# Designing a minibinder for shikimate kinase

Target, shikimate kinase: MSKRYEKIFLIGMPGCGKTTMGKVLAKELKYNFYDMDDYIEEMSGKTIKEIFSKSEEHFRDLETEACKHLNKKRRSVISTGGGVIKRDENIDIIKENSLVVFINRPVEKIIEDVDINSRPLLQGGKERLYNLYNERIYKYKKAADIEIINEGFIRDTIDSIKREVKGKIKE

Starting binder: MSEEEFGEALIILLMIDSPSLREALLEKAENGDSDIEPFEKFFKENPEYKRAFEIIYEYYKEKKESQ

Computed backbone of the complex, before any changes:
């Protein structure tokens, strides 16, 4: 008997479109939407600025705590920060009772989103984004139940997600 | 400050994992707010993001001065 989930966690690189697509997806599925940064602020009573002023590690601790709380939500789409996969504990928590969707936007497409006029960028910035991608791609793929390539229009990507989650989530 | 340097700095700042932190820093740079005290520890831990912020800040400062 296949399990049907009531939660979708969206993971992926910074700039892959998690929050934008997550909001639309949640609306179309008639699910609640949570943004992890917003939830961290609500849960802690502190702004993201205040949290990072203490340390990045403090943010990571609150990120893990948020994973625990959000894992208990029902009928929800959750957009995560790019670094949620950095702690294996977070991966274990979110995979327990959630369908994990990796939104894979190719690095070239992320760069194009910044460069509206397609102007050449300095090689240094391009290389840094590729290095981050290479550093993380294995963990995103390992954590994901579903991988979606976001290389075209947002509508096409949302439709692909809906097709892949069909039959795996509660309606 | 060149458009290429500005574009590269935007890509580097995009790499910040927290969308809310990234947005806060971009707004600060765009508004010409040089008070980085709330971010000093983050920038100490992440000097590449500090440099990107400075490039973006100076870009907008120069743009305002040329108007």
């Amino acid at each position: 008997m296949s399990k049907r989930y009531e939660k979708i966690f969206l993971i992926g690189m910074p700039g892959c479109g998690k929050t934008t697509m997550g909001k639309v997806l949640a609306k179309e599925l008639k699910y609640n939407f949570y943004d992890m940064d917003d939830y961290i602020e609500e849960m802690s009573g502190k702004t993201i600025k205040e949290i990072f002023s203490k340390s990045e590690e403090h943010f990571r601790d609150l990120e893990t705590e948020a994973c625990k709380h959000l894992n208990k939500k029902r009928r929800s789409v959750i957009s995560t920060g790019g670094g949620v996969i950095k702690r294996d504990e977070n991966i274990d928590i979110i995979k327990e009772n959630s369908l994990v969707v990796f939104i894979n936007r190719p690095v070239e497409k992320i760069i194009e989103d910044v460069d509206i006029n397609s102007r050449p960028l300095l090689q240094g910035g391009k290389e840094r984004l590729y290095n981050l991608y290479n550093e993380r791609i294995y963990k995103y793929k390992k954590a994901a139940d579903i991988e979606i390539i976001n290389e075209g229009f947002i509508r096409d990507t949302i439709d692909s997600i809906k097709r892949e989650v069909k039959g795996k989530i509660k309606e | 400050m060149s458009e290429e340097e500005f574009g590269e700095a935007l890509i580097i700042l995009l790499m910040i994992d927290s969308p809310s932190l990234r947005e806060a820093l971009l707004e600060k740079a765009e508004n010409g707010d040089s008070d980085i005290e709330p971010f000093e520890k983050f920038f100490k831990e992440n000097p590449e993001y500090k440099r990107a912020f400075e490039i973006i800040y100076e870009y907008y400062k120069e743009k305002k001065e040329s108007q």

All structures and outcomes here are computed, with each effect judged by comparing predicted interfaces rather than by measurement.

## The binder's loops and first helix

Q: Binder loop residue I16 only grazes target P14. Is I16→N predicted to improve on the starting design?

A: No, it is a large step backward, and the mutant has no reliable modelled pose. So faint a contact cannot explain this, though isoleucine may help shape the loop. The starting sequence remains the working design.

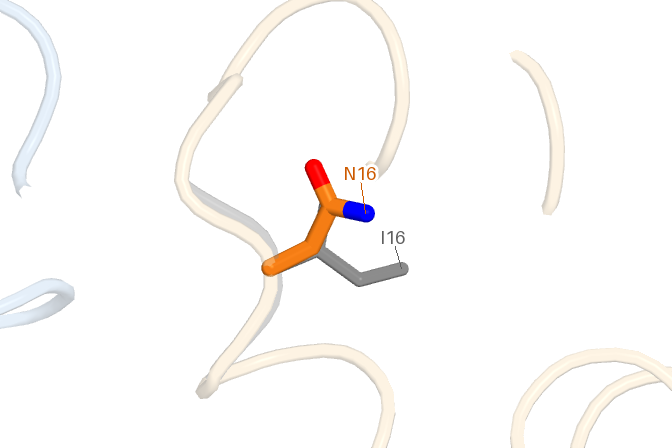
Binder I16→N, with no target residue near enough to draw; close-ups show old side chains in gray, new ones in orange and target residues in blue. Dashes in these pictures mark polar contacts in a single prediction; only those that persist from model to model count as bonds in the text.

Q: Binder F39, in another loop, rests against target K49. Does F39→W lose predicted affinity?

A: Yes, and it is dropped. Tryptophan still lies against K49, so the contacts leave the loss unexplained. The larger ring may fit less comfortably.

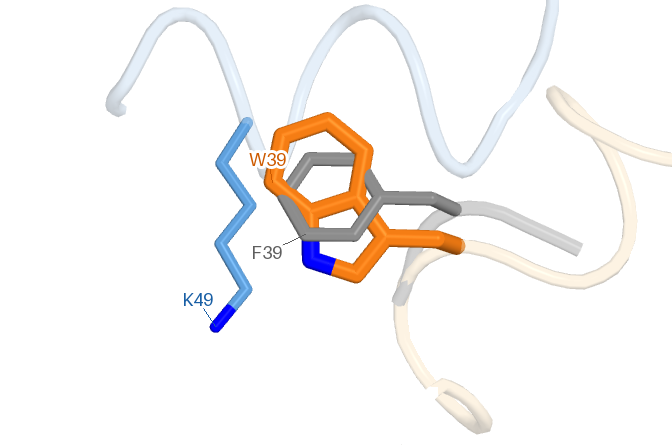
Binder F39→W beside target K49.

Q: Binder L14, in helix 1, brushes target P14, G15, I110 and V114, while loop residue N46 hydrogen-bonds to target E56. Is a mutant with L14→Q and N46→H likely to gain or lose affinity?

A: It is predicted to gain, and both replacements enter the working design. Q14 settles against target V114 and H46 keeps the hydrogen bond, although binder D17 now lies near the like-charged target E56. Closer packing may help, but neither replacement can be credited alone.

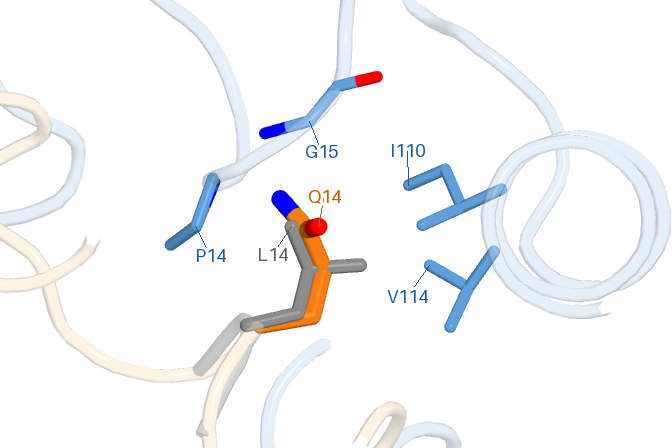
Binder L14→Q with target P14, G15, I110 and V114.

## Helices 1 and 3 and their neighbours

Q: Binder M15, in helix 1, nestles against target R128, L129 and L132. Binder K41, in helix 3, meets target K54 and S55. Should M15→Y with K41→D improve on the working design?

A: No, the prediction is far worse, with no dependable pose, and the pair is discarded. A rigid tyrosine may not fit where flexible methionine does, but the charge reversal at 41 could also be responsible.

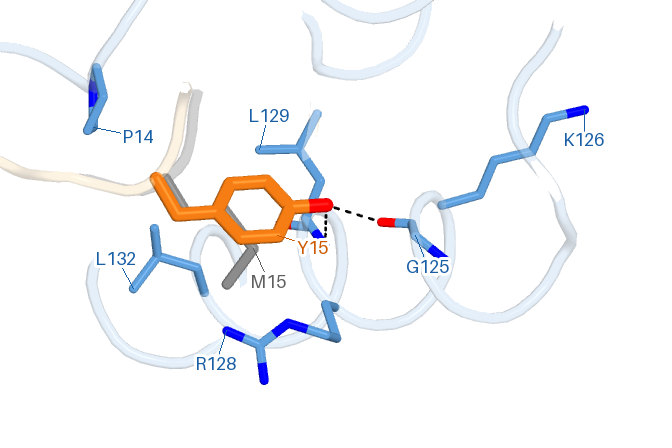
Binder M15→Y near target R128, L129 and L132.

Q: Binder E3, in helix 1, skims target R119, and E45, in helix 3, sits near the like-charged target E56. Do E3→D and E45→A cost predicted affinity?

A: No, it is about preserved, and the working design stands. D3 still skims R119, and A45 makes no lasting contact. Binder D17 is no longer close to E56, while binder K41 loses target S55. Easing the apparent repulsion brings no net benefit here.

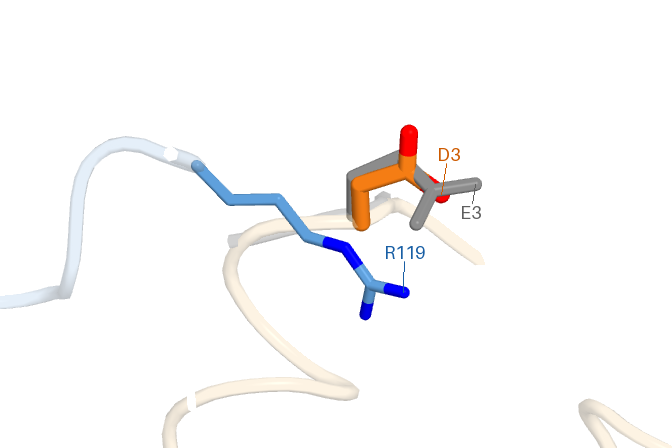
Binder E3→D beside target R119.

Q: Binder F39 leans on target K49, and binder K41 on target K54 and S55. Which way is affinity expected to move with F39→N and K41→Y?

A: Down, so neither is kept. N39 hardly reaches K49, Y41 only brushes target S53 and K54, and binder P38 loses its contact with K49. Thinner packing is a plausible cause. Together with the tryptophan mutant, this suggests phenylalanine suits position 39, though Y41 may share the blame.

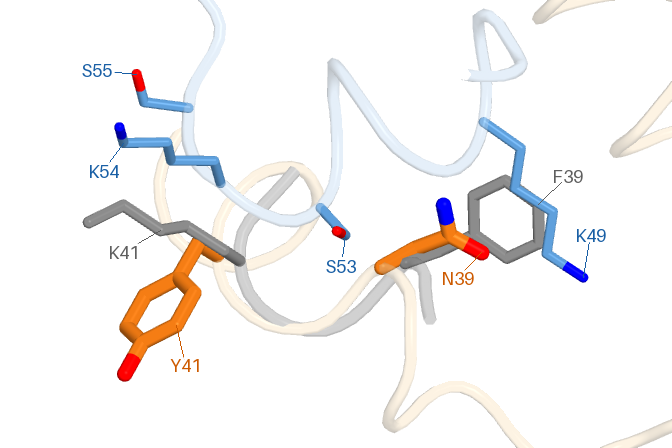
Binder F39→N and K41→Y with target K49, S53, K54 and S55.

Q: Binder E8, in helix 1, lies against target L122, G124 and G125 and hydrogen-bonds to the G125 backbone. Binder L21, in helix 2, contacts target I48 and F52. Are E8→K and L21→I a predicted improvement?

A: No, they are a major setback, leave the pose uncertain and are dropped. Lysine cannot accept a backbone hydrogen bond as glutamate can, and isoleucine branches closer to the backbone than leucine. Either change could disturb the fit.

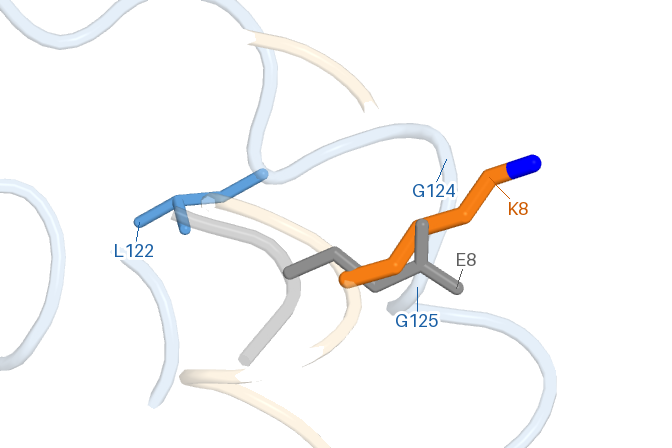
Binder E8→K with target L122, G124 and G125.

Q: Binder E4, early in helix 1, touches target L122. Does E4→Y weaken predicted binding?

A: No, it holds about level, and the replacement is not adopted. Tyrosine touches the same leucine, so the ring apparently adds little.

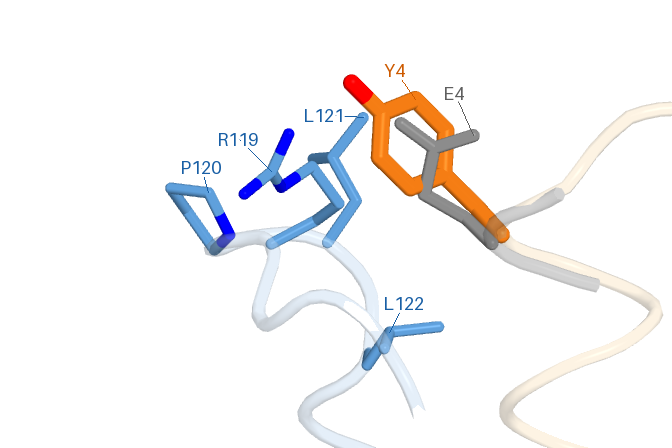
Binder E4→Y beside target R119, P120, L121 and L122.

## Around the central loop

Q: Binder loop residue D17 forms salt bridges with target R60 and R136 and hydrogen-bonds to the backbone of target G82 and G83, with target E56 nearby. Binder E48, in helix 4, grazes target R128. Would you expect D17→Y with E48→N to gain or lose affinity?

A: A severe loss is predicted, with no trustworthy pose, and both are set aside. Tyrosine is bulky and lacks the charge that pairs with two arginines. That makes it the likelier cause, although it is not tested alone.

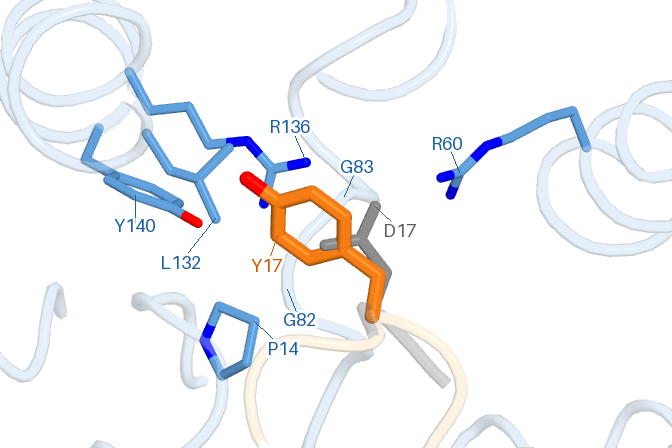
Binder D17→Y, drawn in the working design's pose, with target R60, G82, G83 and R136.

Q: Binder A24, in helix 2, has no consistent contact with the target. Is A24→L predicted to beat the working design?

A: Yes, and it is carried forward. Leucine reaches target K49. Lysine has a long hydrocarbon stem beneath its charged tip, which probably offers a nonpolar surface that alanine is too short to use.

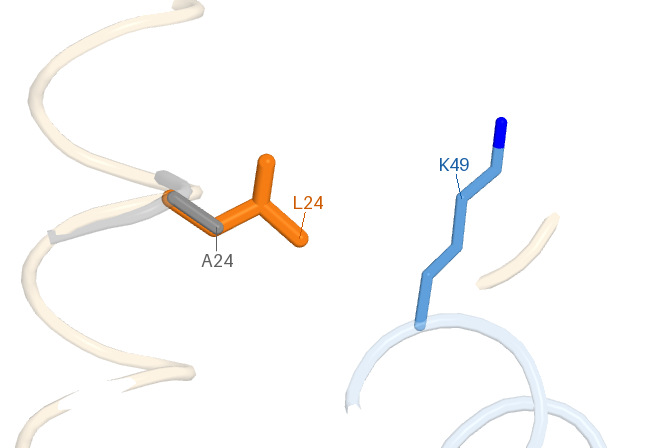
Binder A24→L beside target K49.

Q: Binder F42, in helix 3, sits against target F52 and E56. Does F42→E give up predicted affinity?

A: Yes, a great deal, and no convincing pose remains, so F42 stays. The replacement removes an aromatic partner for F52 and would put a negative charge beside E56. Both effects probably hurt.

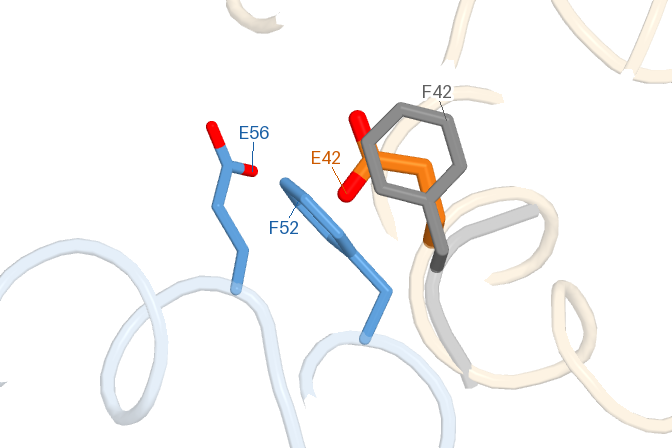
Binder F42→E, drawn in the working design's pose, with target F52 and E56.

Q: Binder Q14 rests on target V114. Is the shorter amide of Q14→N likely to raise or lower affinity?

A: Neither, as predicted affinity roughly holds, and Q14 is retained. Asparagine only brushes target P14 and V114. Close packing here therefore seems dispensable, which weakens it as an explanation for the earlier gain.

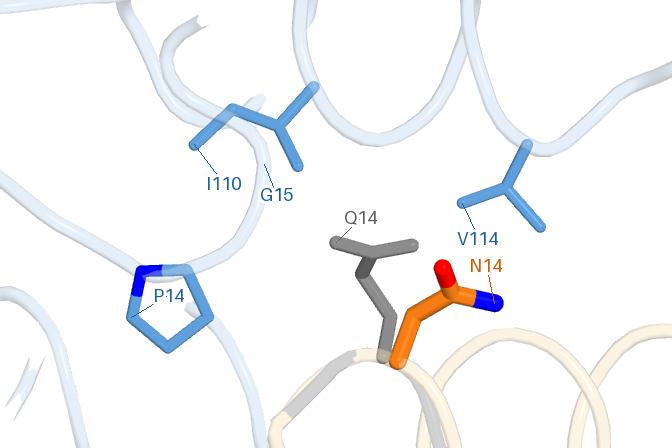
Binder Q14→N with target P14, G15, I110 and V114.

## Helix 2 and the start of helix 1

Q: In the working design, binder E3 contacts target R119, and binder L24 contacts target K49. Do E3→A and L24→I make a better predicted binder?

A: No, they are a step backward and are not kept. A3 just reaches target S118, while I24 meets target I48 instead of K49. Losing K49 would fit the earlier gain from leucine, but the replacement at 3 may contribute.

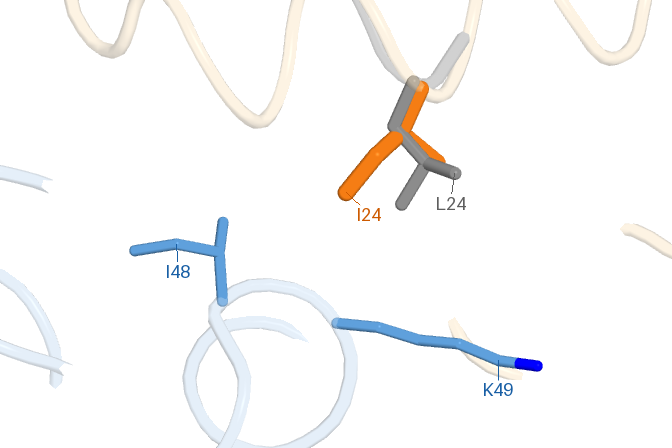
Binder L24→I with target I48 and K49.

Q: Binder E4 now only skims target L121 and L122, and K28, in helix 2, makes no persistent target contact. Is affinity predicted to fall with E4→K and K28→M?

A: No, it rises, and both join the working design. K4 lies against L122, while M28 stays out of steady contact. Elsewhere, binder D35 gains a salt bridge to target K49 and binder F39 reaches target F52, though binder L10 loses target V114. A small shift in the binder's seating may explain the gain, which cannot be assigned to either replacement.

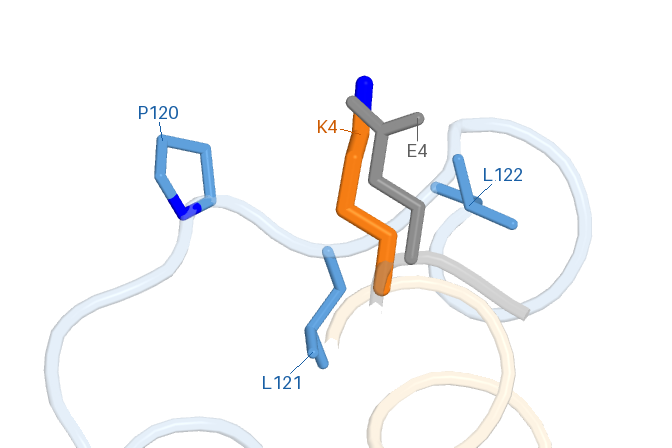
Binder E4→K beside target P120, L121 and L122.

Q: Binder S20, in helix 2, hydrogen-bonds to target D37 through both side chain and backbone, and also touches target I48. What is S20→K expected to do to affinity?

A: Very little, so S20 stays. Lysine keeps the backbone bond and forms salt bridges with target D38 and E41, but loses serine's side-chain bond. Contacts along helix 1 also shift. The gains and losses may cancel, since exposed salt bridges often add little in water.

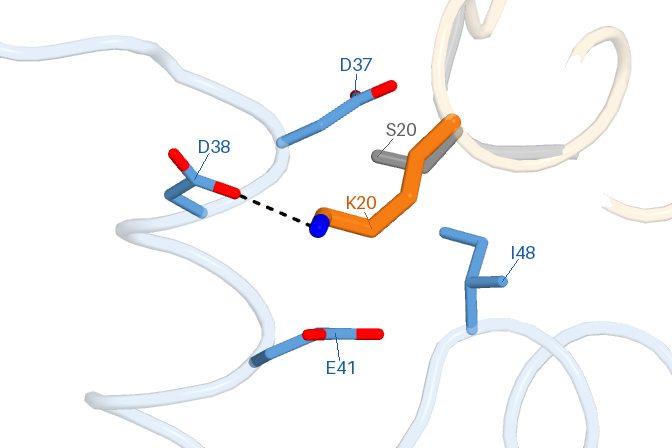
Binder S20→K with target D37, D38, E41 and I48.

Q: Binder E3 now has no stable target contact, and binder S20 has its bonds to target D37. Do E3→M and S20→F improve the prediction?

A: No, it becomes much worse, and both are discarded. M3 grazes target S118. F20 keeps the backbone bond and lies against target D37, D38, E41 and I48. Like lysine, it loses serine's side-chain bond, but it covers acidic groups with no compensating charge. That is a plausible cause, though M3 is not ruled out.

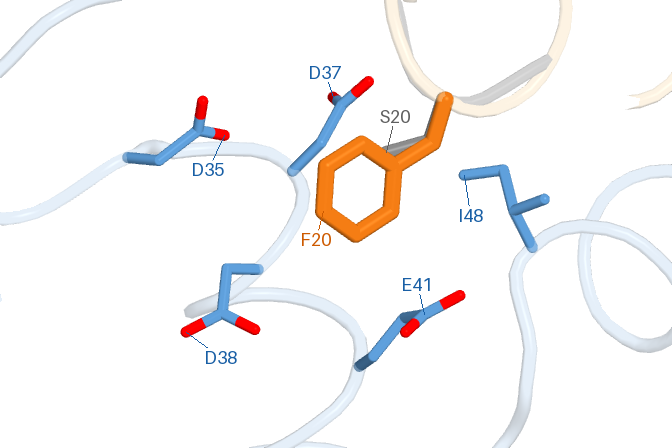
Binder S20→F with target D37, D38, E41 and I48.

## The whole interface

The best design carries E4→K, L14→Q, A24→L, K28→M and N46→H. It is predicted to bind far better than the start, with a confidently modelled interface.

Final binder: MSEKEFGEALIILQMIDSPSLRELLLEMAENGDSDIEPFEKFFKEHPEYKRAFEIIYEYYKEKKESQ

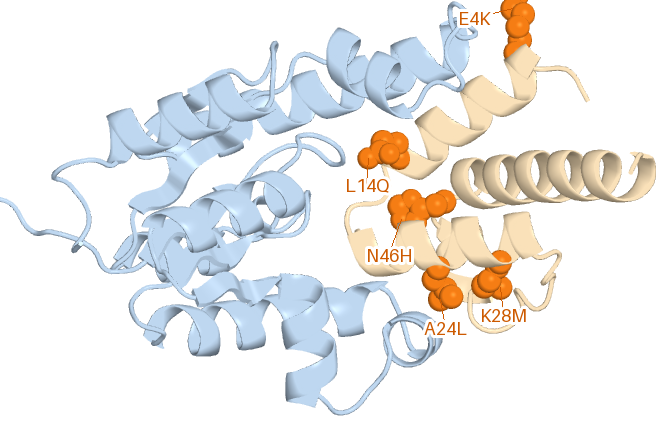
The final complex, with the target pale blue, the binder pale orange and side chains that differ from the start as orange spheres.

The predictions favor nonpolar side chains facing target K49 and F52: leucine at binder position 24 and phenylalanine at 39 and 42, each supported by a single replacement. Binder L21 and an acidic D35 complete this patch.

In the central loop, they favor keeping binder I16, along with D17 between target R60 and R136. Beside the acidic target D37, D38 and E41, position 20 does about equally well with serine or lysine. Along helix 1, binder E8 bonds to the target backbone at G124 and G125, while I11 and M15 cover nonpolar surface around target L129. The evidence for E8, M15, D17 and L21 comes only from paired replacements, and I11 is untested.

Binder positions 4 and 14 appear tolerant. The predictions argue against asparagine at 16, tryptophan at 39 and glutamate at 42 and, less certainly, against aromatic rings at 15, 17 and 20.